Editing a nanobody against a Methylobacterium DUF1488 protein

The target is a DUF1488 domain-containing protein from Methylobacterium: MAHDGNSLQFDLEEVAPGEFIIAVAWREKKLGSLYLRGDRPYATAFLEAARRRIVLAIAGDGPGDVDGQVRRELIDLSRSLPQPRG

The starting nanobody, numbered sequentially rather than by an antibody scheme: QVQLVESGGGVVQTGDSLMLSCTVSGHISSIYIMGWFRQTPRKQREFVAAINLVGDSTIYGNSVKGRFTVSRDNAKNMVYLRMNSLKPEDTAVYFCAVSDSLSINGIGERMFDYWGQGTQVTVSS

Predicted structure:
Amino acid sequence: MAHDGNSLQFDLEEVAPGEFIIAVAWREKKLGSLYLRGDRPYATAFLEAARRRIVLAIAGDGPGDVDGQVRRELIDLSRSLPQPRG
Amino acid sequence: QVQLVESGGGVVQTGDSLMLSCTVSGHISSIYIMGWFRQTPRKQREFVAAINLVGDSTIYGNSVKGRFTVSRDNAKNMVYLRMNSLKPEDTAVYFCAVSDSLSINGIGERMFDYWGQGTQVTVSS
């Protein structure tokens, strides 16, 4: 059974100059957030790429555990903390 | 509802080591990142260290790299900060903080949702 993409919600907020939080919710239940630094065009592009990735991931599952799948994709997007170079 | 309690602060001498602990209790859905910040009266709050959910990725502020180690115990919902080779400039109130946000790049205090009340560390010459 296909999942309705309209039930997956992404919200972008600039919480300080150059700092953004993307909140992700499924059927109005918040599943997690992503924090990133950049400018608004970068943050917007990242949101759209993450949306496409997550929509694809849940579309391939049947009527199973969408909450769990979305959380796994969020973790996979951010598994490692940024490491200093050098 | 969510409570963070730091412990282990105190007065030590230059070159000493000290370990801070922070216990997280209360109702929280996920603790993805645990971290430490510090504050002196005349400066903005400074990022010290953070550790991810699994515990296999850490990041440190430039002024503490190589001297401080962050770790966590997920079974107890605790985060630790081991501070070695302490210097007078490490004197500060140390805060633990936790976040249900996952970092793509960078660390900032705005990503942390819950904060402890702080514990004082004083390093004498």
């Amino acid at each position: 059974m296909a999942h309705d993409g309209n039930s997956l919600q992404f919200d972008l907020e600039e919480v300080a100059p150059g700092e953004f939080i993307i909140a992700v919710a499924w059927r109005e239940k918040k599943l997690g957030s992503l924090y990133l630094r950049g400018d608004r065009p970068y943050a917007t592009a990242f949101l759209e790429a993450a949306r496409r990735r997550i929509v694809l991931a849940i579309a391939g599952d049947g009527p199973g555990d969408v909450d769990g799948q979305v959380r796994r994709e969020l973790i996979d997007l951010s598994r490692s903390l940024p490491q200093p170079r050098g | 509802q969510v409570q963070l309690v730091e412990s282990g602060g105190g007065v030590v001498q230059t070159g000493d080591s000290l370990m801070l602990s922070c216990t997280v209790s209360g109702h929280i859905s996920s603790i993805y990142i645990m971290g430490w910040f510090r504050q002196t009266p005349r400066k903005q709050r400074e990022f010290v260290a953070a550790i991810n959910l699994v515990g296999d990725s850490t990041i440190y502020g430039n002024s503490v790299k190589g001297r401080f180690t962050v770790s966590r115990d997920n079974a107890k919902n605790m985060v630790y900060l081991r501070m070695n080779s302490l210097k007078p400039e490490d004197t500060a109130v140390y805060f633990c903080a936790v976040s249900d946000s996952l970092s793509i790049n960078g660390i900032g205090e705005r990503m942390f949702d819950y904060w402890g009340q702080g514990t004082q560390v004083t390093v004498s010459s």

Every structure and binding outcome here is a computed prediction, not a measurement.

Is the nanobody double edit p.Leu102Phe and p.Met111Ala favourable for binding? It is predicted to be strongly unfavourable. In CDR3, Leu102 forms backbone hydrogen bonds with target strand residues Ser33 and Tyr35 and packs against Leu34, Leu74 and Ile75, while Met111 rests on target Tyr35. The variant has no reliable pose, and the two edits' effects cannot be separated.

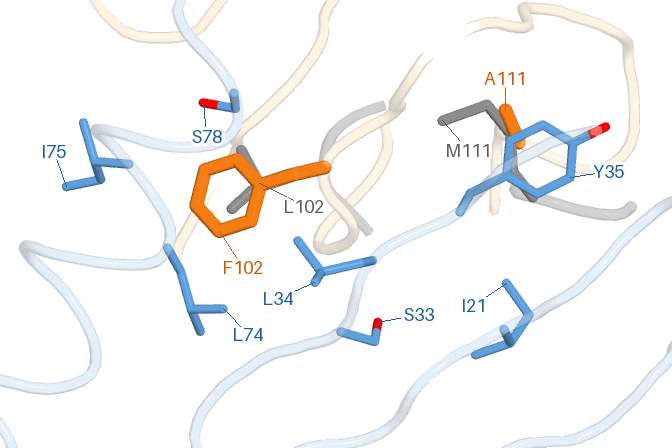
Edits p.Leu102Phe and p.Met111Ala near target Leu34, Tyr35 and Leu74, with old side chains gray, new ones orange and target residues blue. Here and below, any dashes link polar atoms that lie close in one sampled model; the description keeps to bonds found in a majority of the models.

Would a p.Ile104Phe variant beat the best design so far, still the starting nanobody? It is expected to fall far short. CDR3's Ile104 reaches target Leu34 and Leu36 on the strand and Phe46, Leu77 and Ser78 on the helices. Phenylalanine keeps the backbone bond to target Tyr35 but loses Leu77 and Ser78, suggesting that a flat ring fits this hydrophobic site poorly.

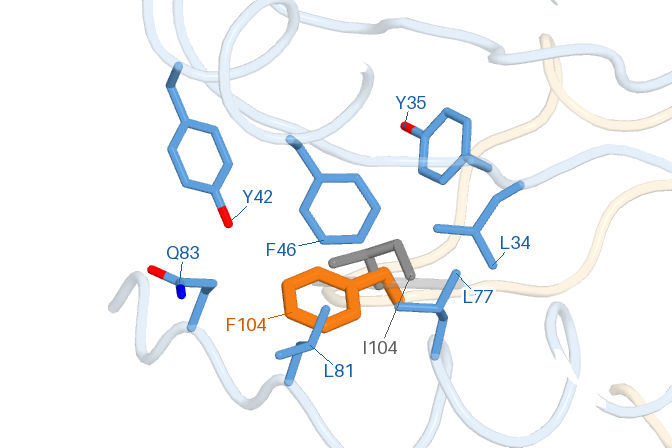
Edit p.Ile104Phe with target Leu34, Phe46 and Leu77.

Can p.Ser57Lys be made without losing binding? Yes, predicted binding holds steady. Ser57, in CDR2, lies against target Ser80 and Leu81 and hydrogen-bonds to the Leu81 backbone. Lysine only grazes them, so these contacts seem dispensable. With nothing gained overall, serine stays.

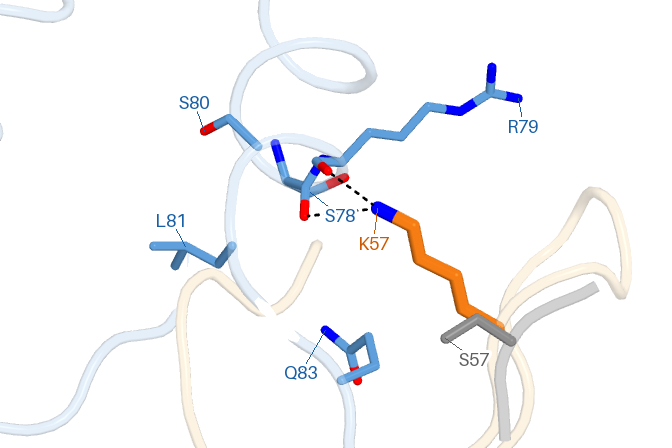
Edit p.Ser57Lys with target Ser80 and Leu81.

How does p.Asn52Leu with p.Met111Tyr look? Poor: modelled binding deteriorates sharply, and no dependable pose emerges. Leucine cannot make the side-chain hydrogen bond from CDR2's Asn52 to the target Arg79 backbone, and tyrosine puts a rigid ring where flexible Met111 meets target Tyr35. Either could be responsible.

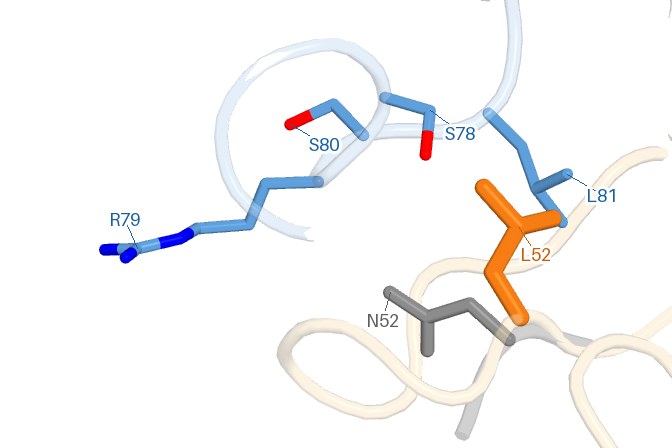
Edit p.Asn52Leu near target Arg79 and Leu81, with the variant laid onto the earlier design's pose.

Would p.Ile51Leu with p.Thr58Ile make a stronger or a weaker candidate? Stronger, by prediction, and this becomes the best design so far. In CDR2, Ile51 only brushes target Leu81, and the Thr58 backbone bonds to target Gln83. Neither replacement touches the target consistently. Several other nanobody contacts with Leu81 disappear, while CDR3's Ser101 gains a hydrogen bond to target Ser33. The contacts do not clearly explain the gain, and neither edit can take the credit alone.

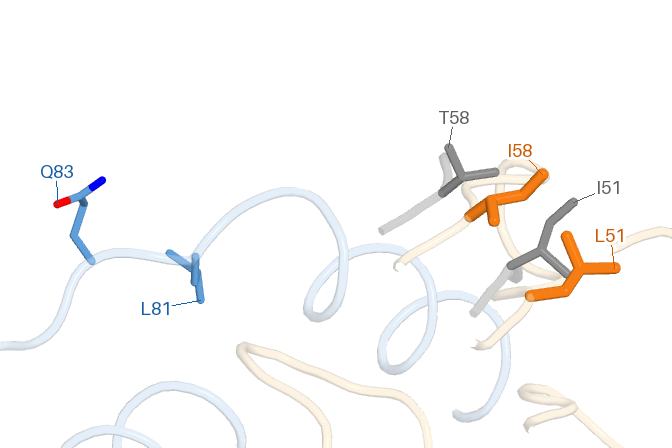
Edits p.Ile51Leu and p.Thr58Ile with target Leu81 and Gln83.

Is p.Ser103Ile favourable or unfavourable? It is computed to be favourable, and joins the two CDR2 edits in the best design so far. Both serine and isoleucine make only glancing contact with target Tyr35 and Ser78. Nearby, nanobody Ile104 gains packing against target Leu77, and Ser101 loses packing against target Ser33. The benefit may be indirect: isoleucine, branched at its beta carbon, favours an extended backbone and could steady this strand-pairing stretch of CDR3.

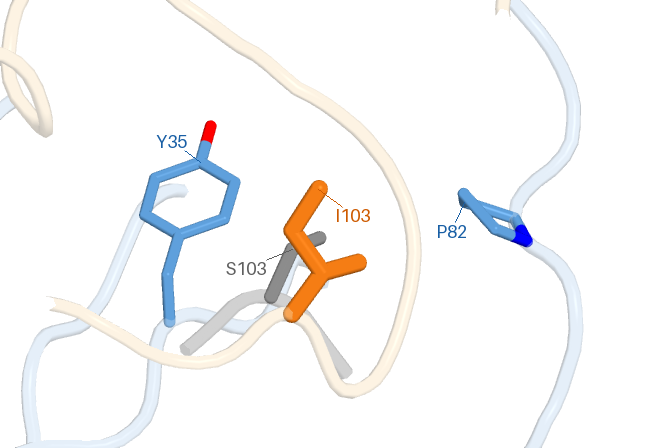
Edit p.Ser103Ile with target Tyr35 and Pro82.

If a p.Ile104Leu variant were built, would it outdo the best design so far? Probably not; predicted binding is much weaker. Leucine keeps most of isoleucine's contacts but trades target Leu77 for Leu81. Phenylalanine also lost Leu77, so this site appears to need isoleucine's shape as well as its hydrophobicity.

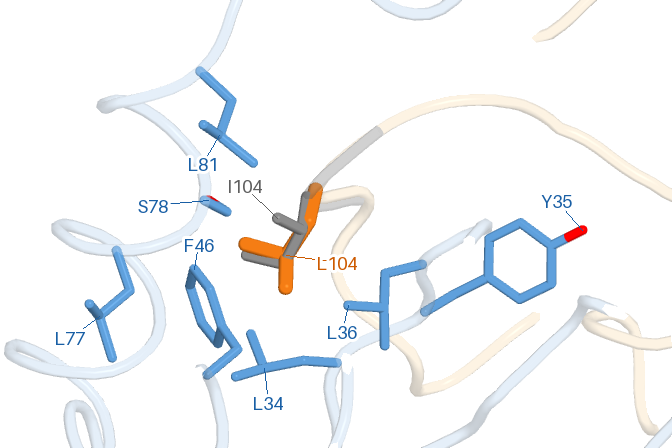
Edit p.Ile104Leu with target Phe46, Leu77 and Leu81.

Is p.Ser101Leu a safe edit? Yes, binding is expected to stay about the same. Serine's hydrogen bond to target Ser33 gives way to leucine packing against target Ile21, Ser33 and Tyr35. The nanobody backbone also gains a bond from Ile103 to target Ser78 and loses one from Gly108 to target Tyr35. These exchanges may cancel out, and Ser101 is kept.

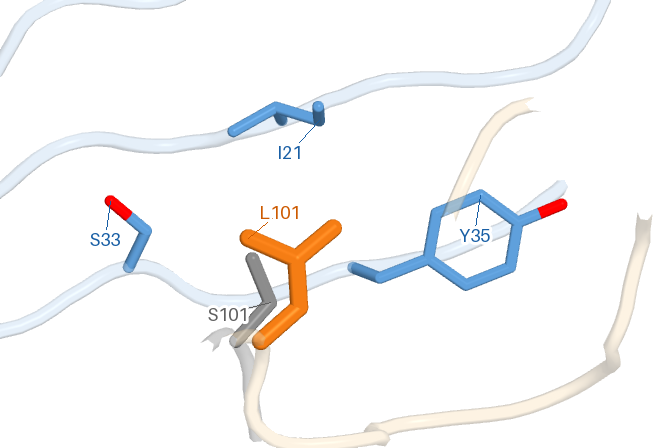
Edit p.Ser101Leu with target Ile21, Ser33 and Tyr35.

What is the outlook for p.Met111Gly? Poor, with a large predicted loss of binding. Methionine lies against target Tyr35, whereas glycine has no side chain and scarcely reaches it. The nanobody's Gly108 bond to Tyr35 also goes, and new CDR2 contacts with target Leu81 and Gln83 do not compensate. Covering the tyrosine probably matters, though glycine may also loosen the loop.

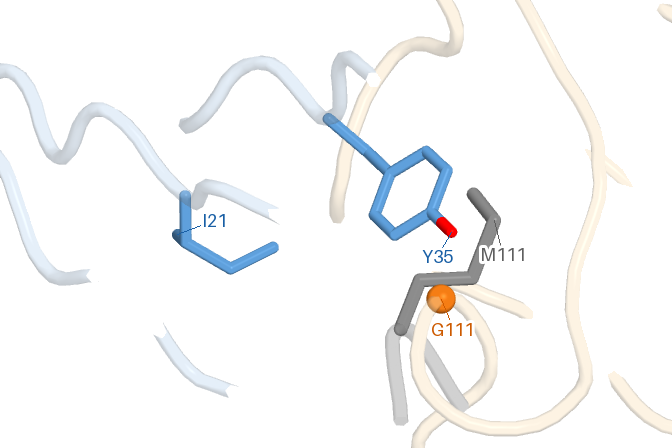
Edit p.Met111Gly with target Ile21 and Tyr35.

Does p.Gly106Trp give a stronger or a weaker candidate? A far weaker one, the prediction suggests. Gly106, in CDR3, lightly touches target Tyr35 and Arg37, and with tryptophan the nanobody finds no convincing pose. The large ring may lack room, or the loop may need a backbone bend that glycine adopts most easily.

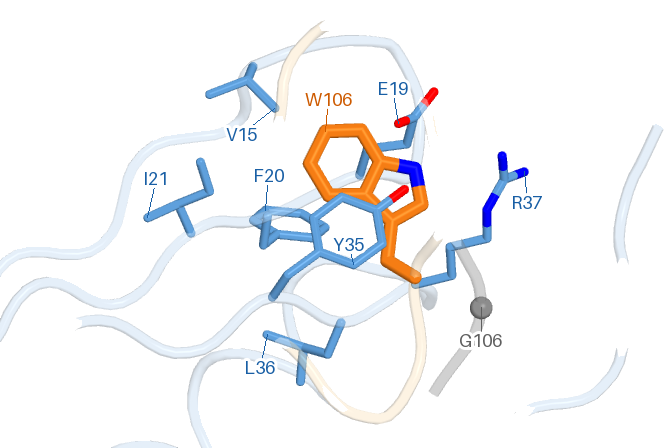
Edit p.Gly106Trp near target Tyr35 and Arg37, with the variant laid onto the earlier design's pose.

Is p.Leu102Phe favourable on its own? No, it is modelled as strongly unfavourable. Phenylalanine retains leucine's backbone bonds and its packing against target Leu34, Leu74, Ile75 and Ser78. The nanobody loses the Gly108 bond to target Tyr35, but p.Ser101Leu lost that without penalty, so the contacts do not explain the drop. The ring may simply sit less comfortably between strand and helix.

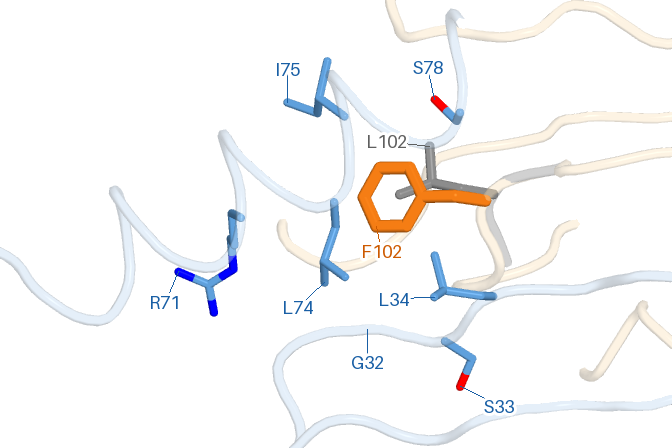
Edit p.Leu102Phe with target Leu34, Leu74, Ile75 and Ser78.

Would a p.Gly108Ala variant bind better than the best design so far? It is predicted to bind far less well. Glycine's backbone bond to target Tyr35 disappears, and alanine merely skims target Glu19, Tyr35 and Arg37. Gains elsewhere, including a salt bridge from nanobody Arg110 to target Glu19, do not rescue it. Even a methyl group may disturb this part of CDR3.

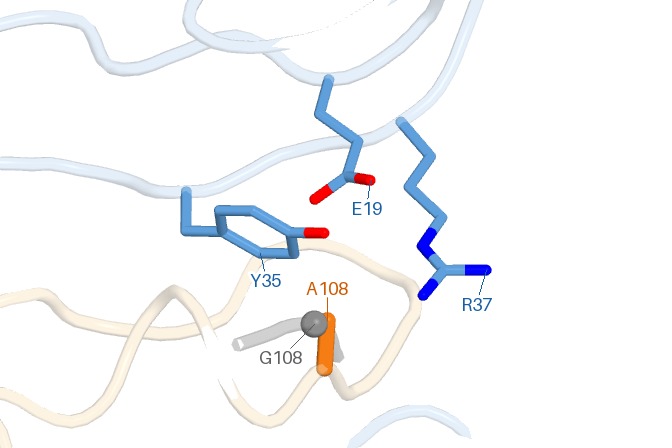
Edit p.Gly108Ala with target Glu19, Tyr35 and Arg37.

Can p.Ile107Glu go in without costing binding? No, computed binding drops steeply. CDR3's Ile107 bonds to target Arg37 through its backbone. Glutamate might seem a natural partner for arginine, yet no trustworthy pose results. The contacts leave the cause open, though a charged, unbranched side chain could alter the loop's shape.

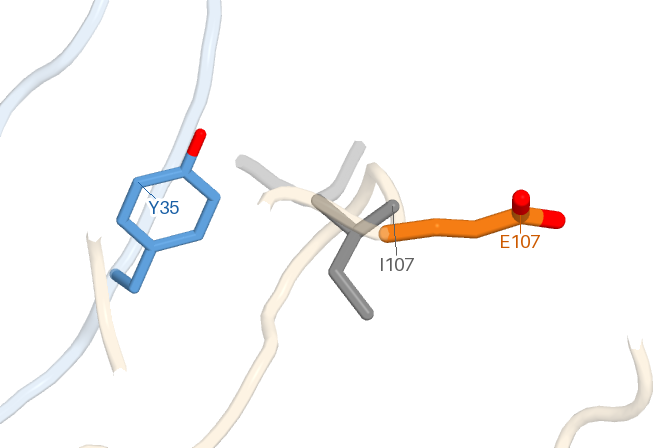
Edit p.Ile107Glu with target Tyr35.

How does p.Ile59Phe with p.Gly108Tyr fare? Badly: predicted binding is much worse, with no settled pose. Ile59, in CDR2, has no consistent target contact in the best design so far, whereas Gly108 bonds to target Tyr35. The alanine result makes position 108 the likelier cause, but this pair cannot establish that.

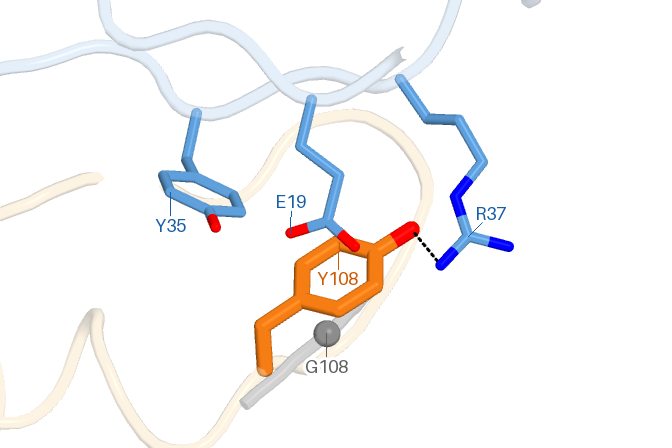
Edit p.Gly108Tyr with target Glu19, Tyr35 and Arg37.

Would p.Gly106Leu strengthen or weaken the candidate? It is expected to weaken it greatly. Leucine is smaller than tryptophan, yet replacing the glycine beside target Tyr35 and Arg37 again leaves the pose unresolved. Both results fit a need for glycine's small size or backbone freedom.

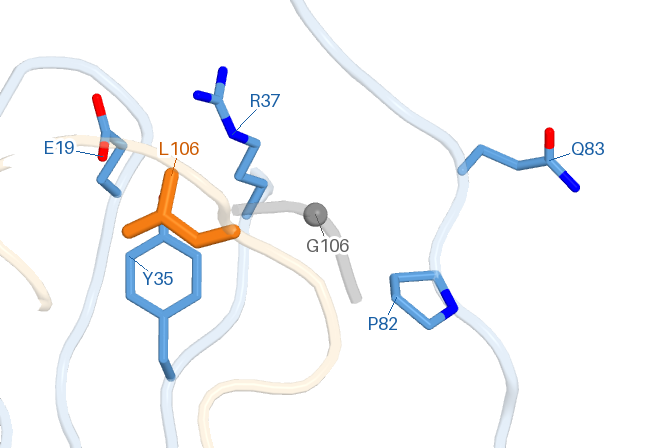
Edit p.Gly106Leu near target Tyr35 and Arg37, with the variant laid onto the earlier design's pose.

Is p.Ile59Trp with p.Asn105Val favourable for binding? The prediction is strongly unfavourable, without a credible pose. CDR3's Asn105 packs against target Leu36 and Arg37 and hydrogen-bonds to the Arg37 backbone, a bond valine's side chain cannot form. That loss is a plausible cause, but the bulky tryptophan in CDR2 could also contribute.

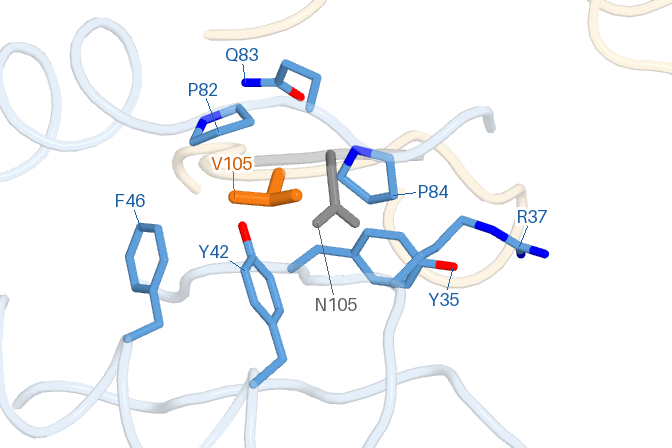
Edit p.Asn105Val with target Arg37, Tyr42 and Phe46.

Would a variant with p.Asn105His and p.Arg110Leu surpass the best design so far? It is modelled to fall far behind, with no reliable pose. Histidine is polar but may not reproduce asparagine's bond to target Arg37. Leucine removes the side chain with which CDR3's Arg110 packs against target Val15 and bonds to its backbone. The two effects cannot be told apart.

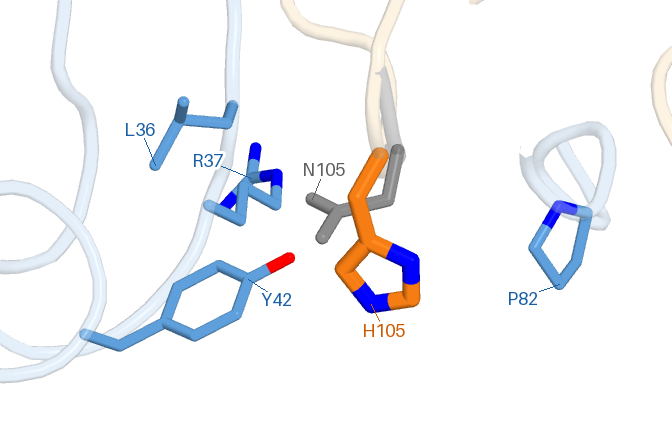
Edit p.Asn105His with target Leu36, Arg37 and Tyr42.

The best design overall carries p.Ile51Leu, p.Thr58Ile and p.Ser103Ile. It has a confidently modelled interface and is predicted to bind better than the starting nanobody.

Its sequence is: QVQLVESGGGVVQTGDSLMLSCTVSGHISSIYIMGWFRQTPRKQREFVAALNLVGDSIIYGNSVKGRFTVSRDNAKNMVYLRMNSLKPEDTAVYFCAVSDSLIINGIGERMFDYWGQGTQVTVSS

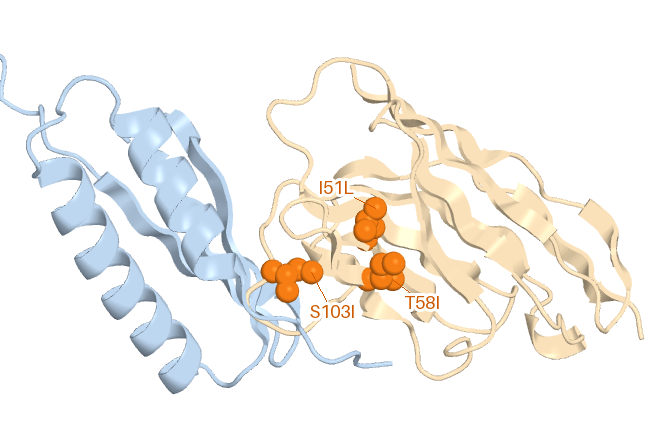
The final complex, with the target pale blue, the nanobody pale orange and side chains that differ from the start as orange spheres.

For this target, the predictions favour a CDR3 that pairs its backbone with the strand from Ser33 to Arg37 and places aliphatic side chains between that strand and the helices. On the nanobody, that means leucine at 102 and isoleucine at 104, with methionine at 111 covering target Tyr35, glycine at 106 and 108, and isoleucine at 107. Asn105 and Arg110 bond to the target backbone and seem worth keeping, though each was changed only alongside another edit. Nanobody Tyr32 against target Ile75 and the salt bridge from Asp100 to target Lys30 complete the interface, but neither was tested.

The predicted gains come from positions with little direct contact, isoleucine at 103 and the pair at 51 and 58, while positions 57 and 101 tolerate the replacements tried. The predictions argue against phenylalanine at 102 or 104, even the modest swap to leucine at 104, glutamate at 107, removing the side chain at 111, and adding one at 106 or 108.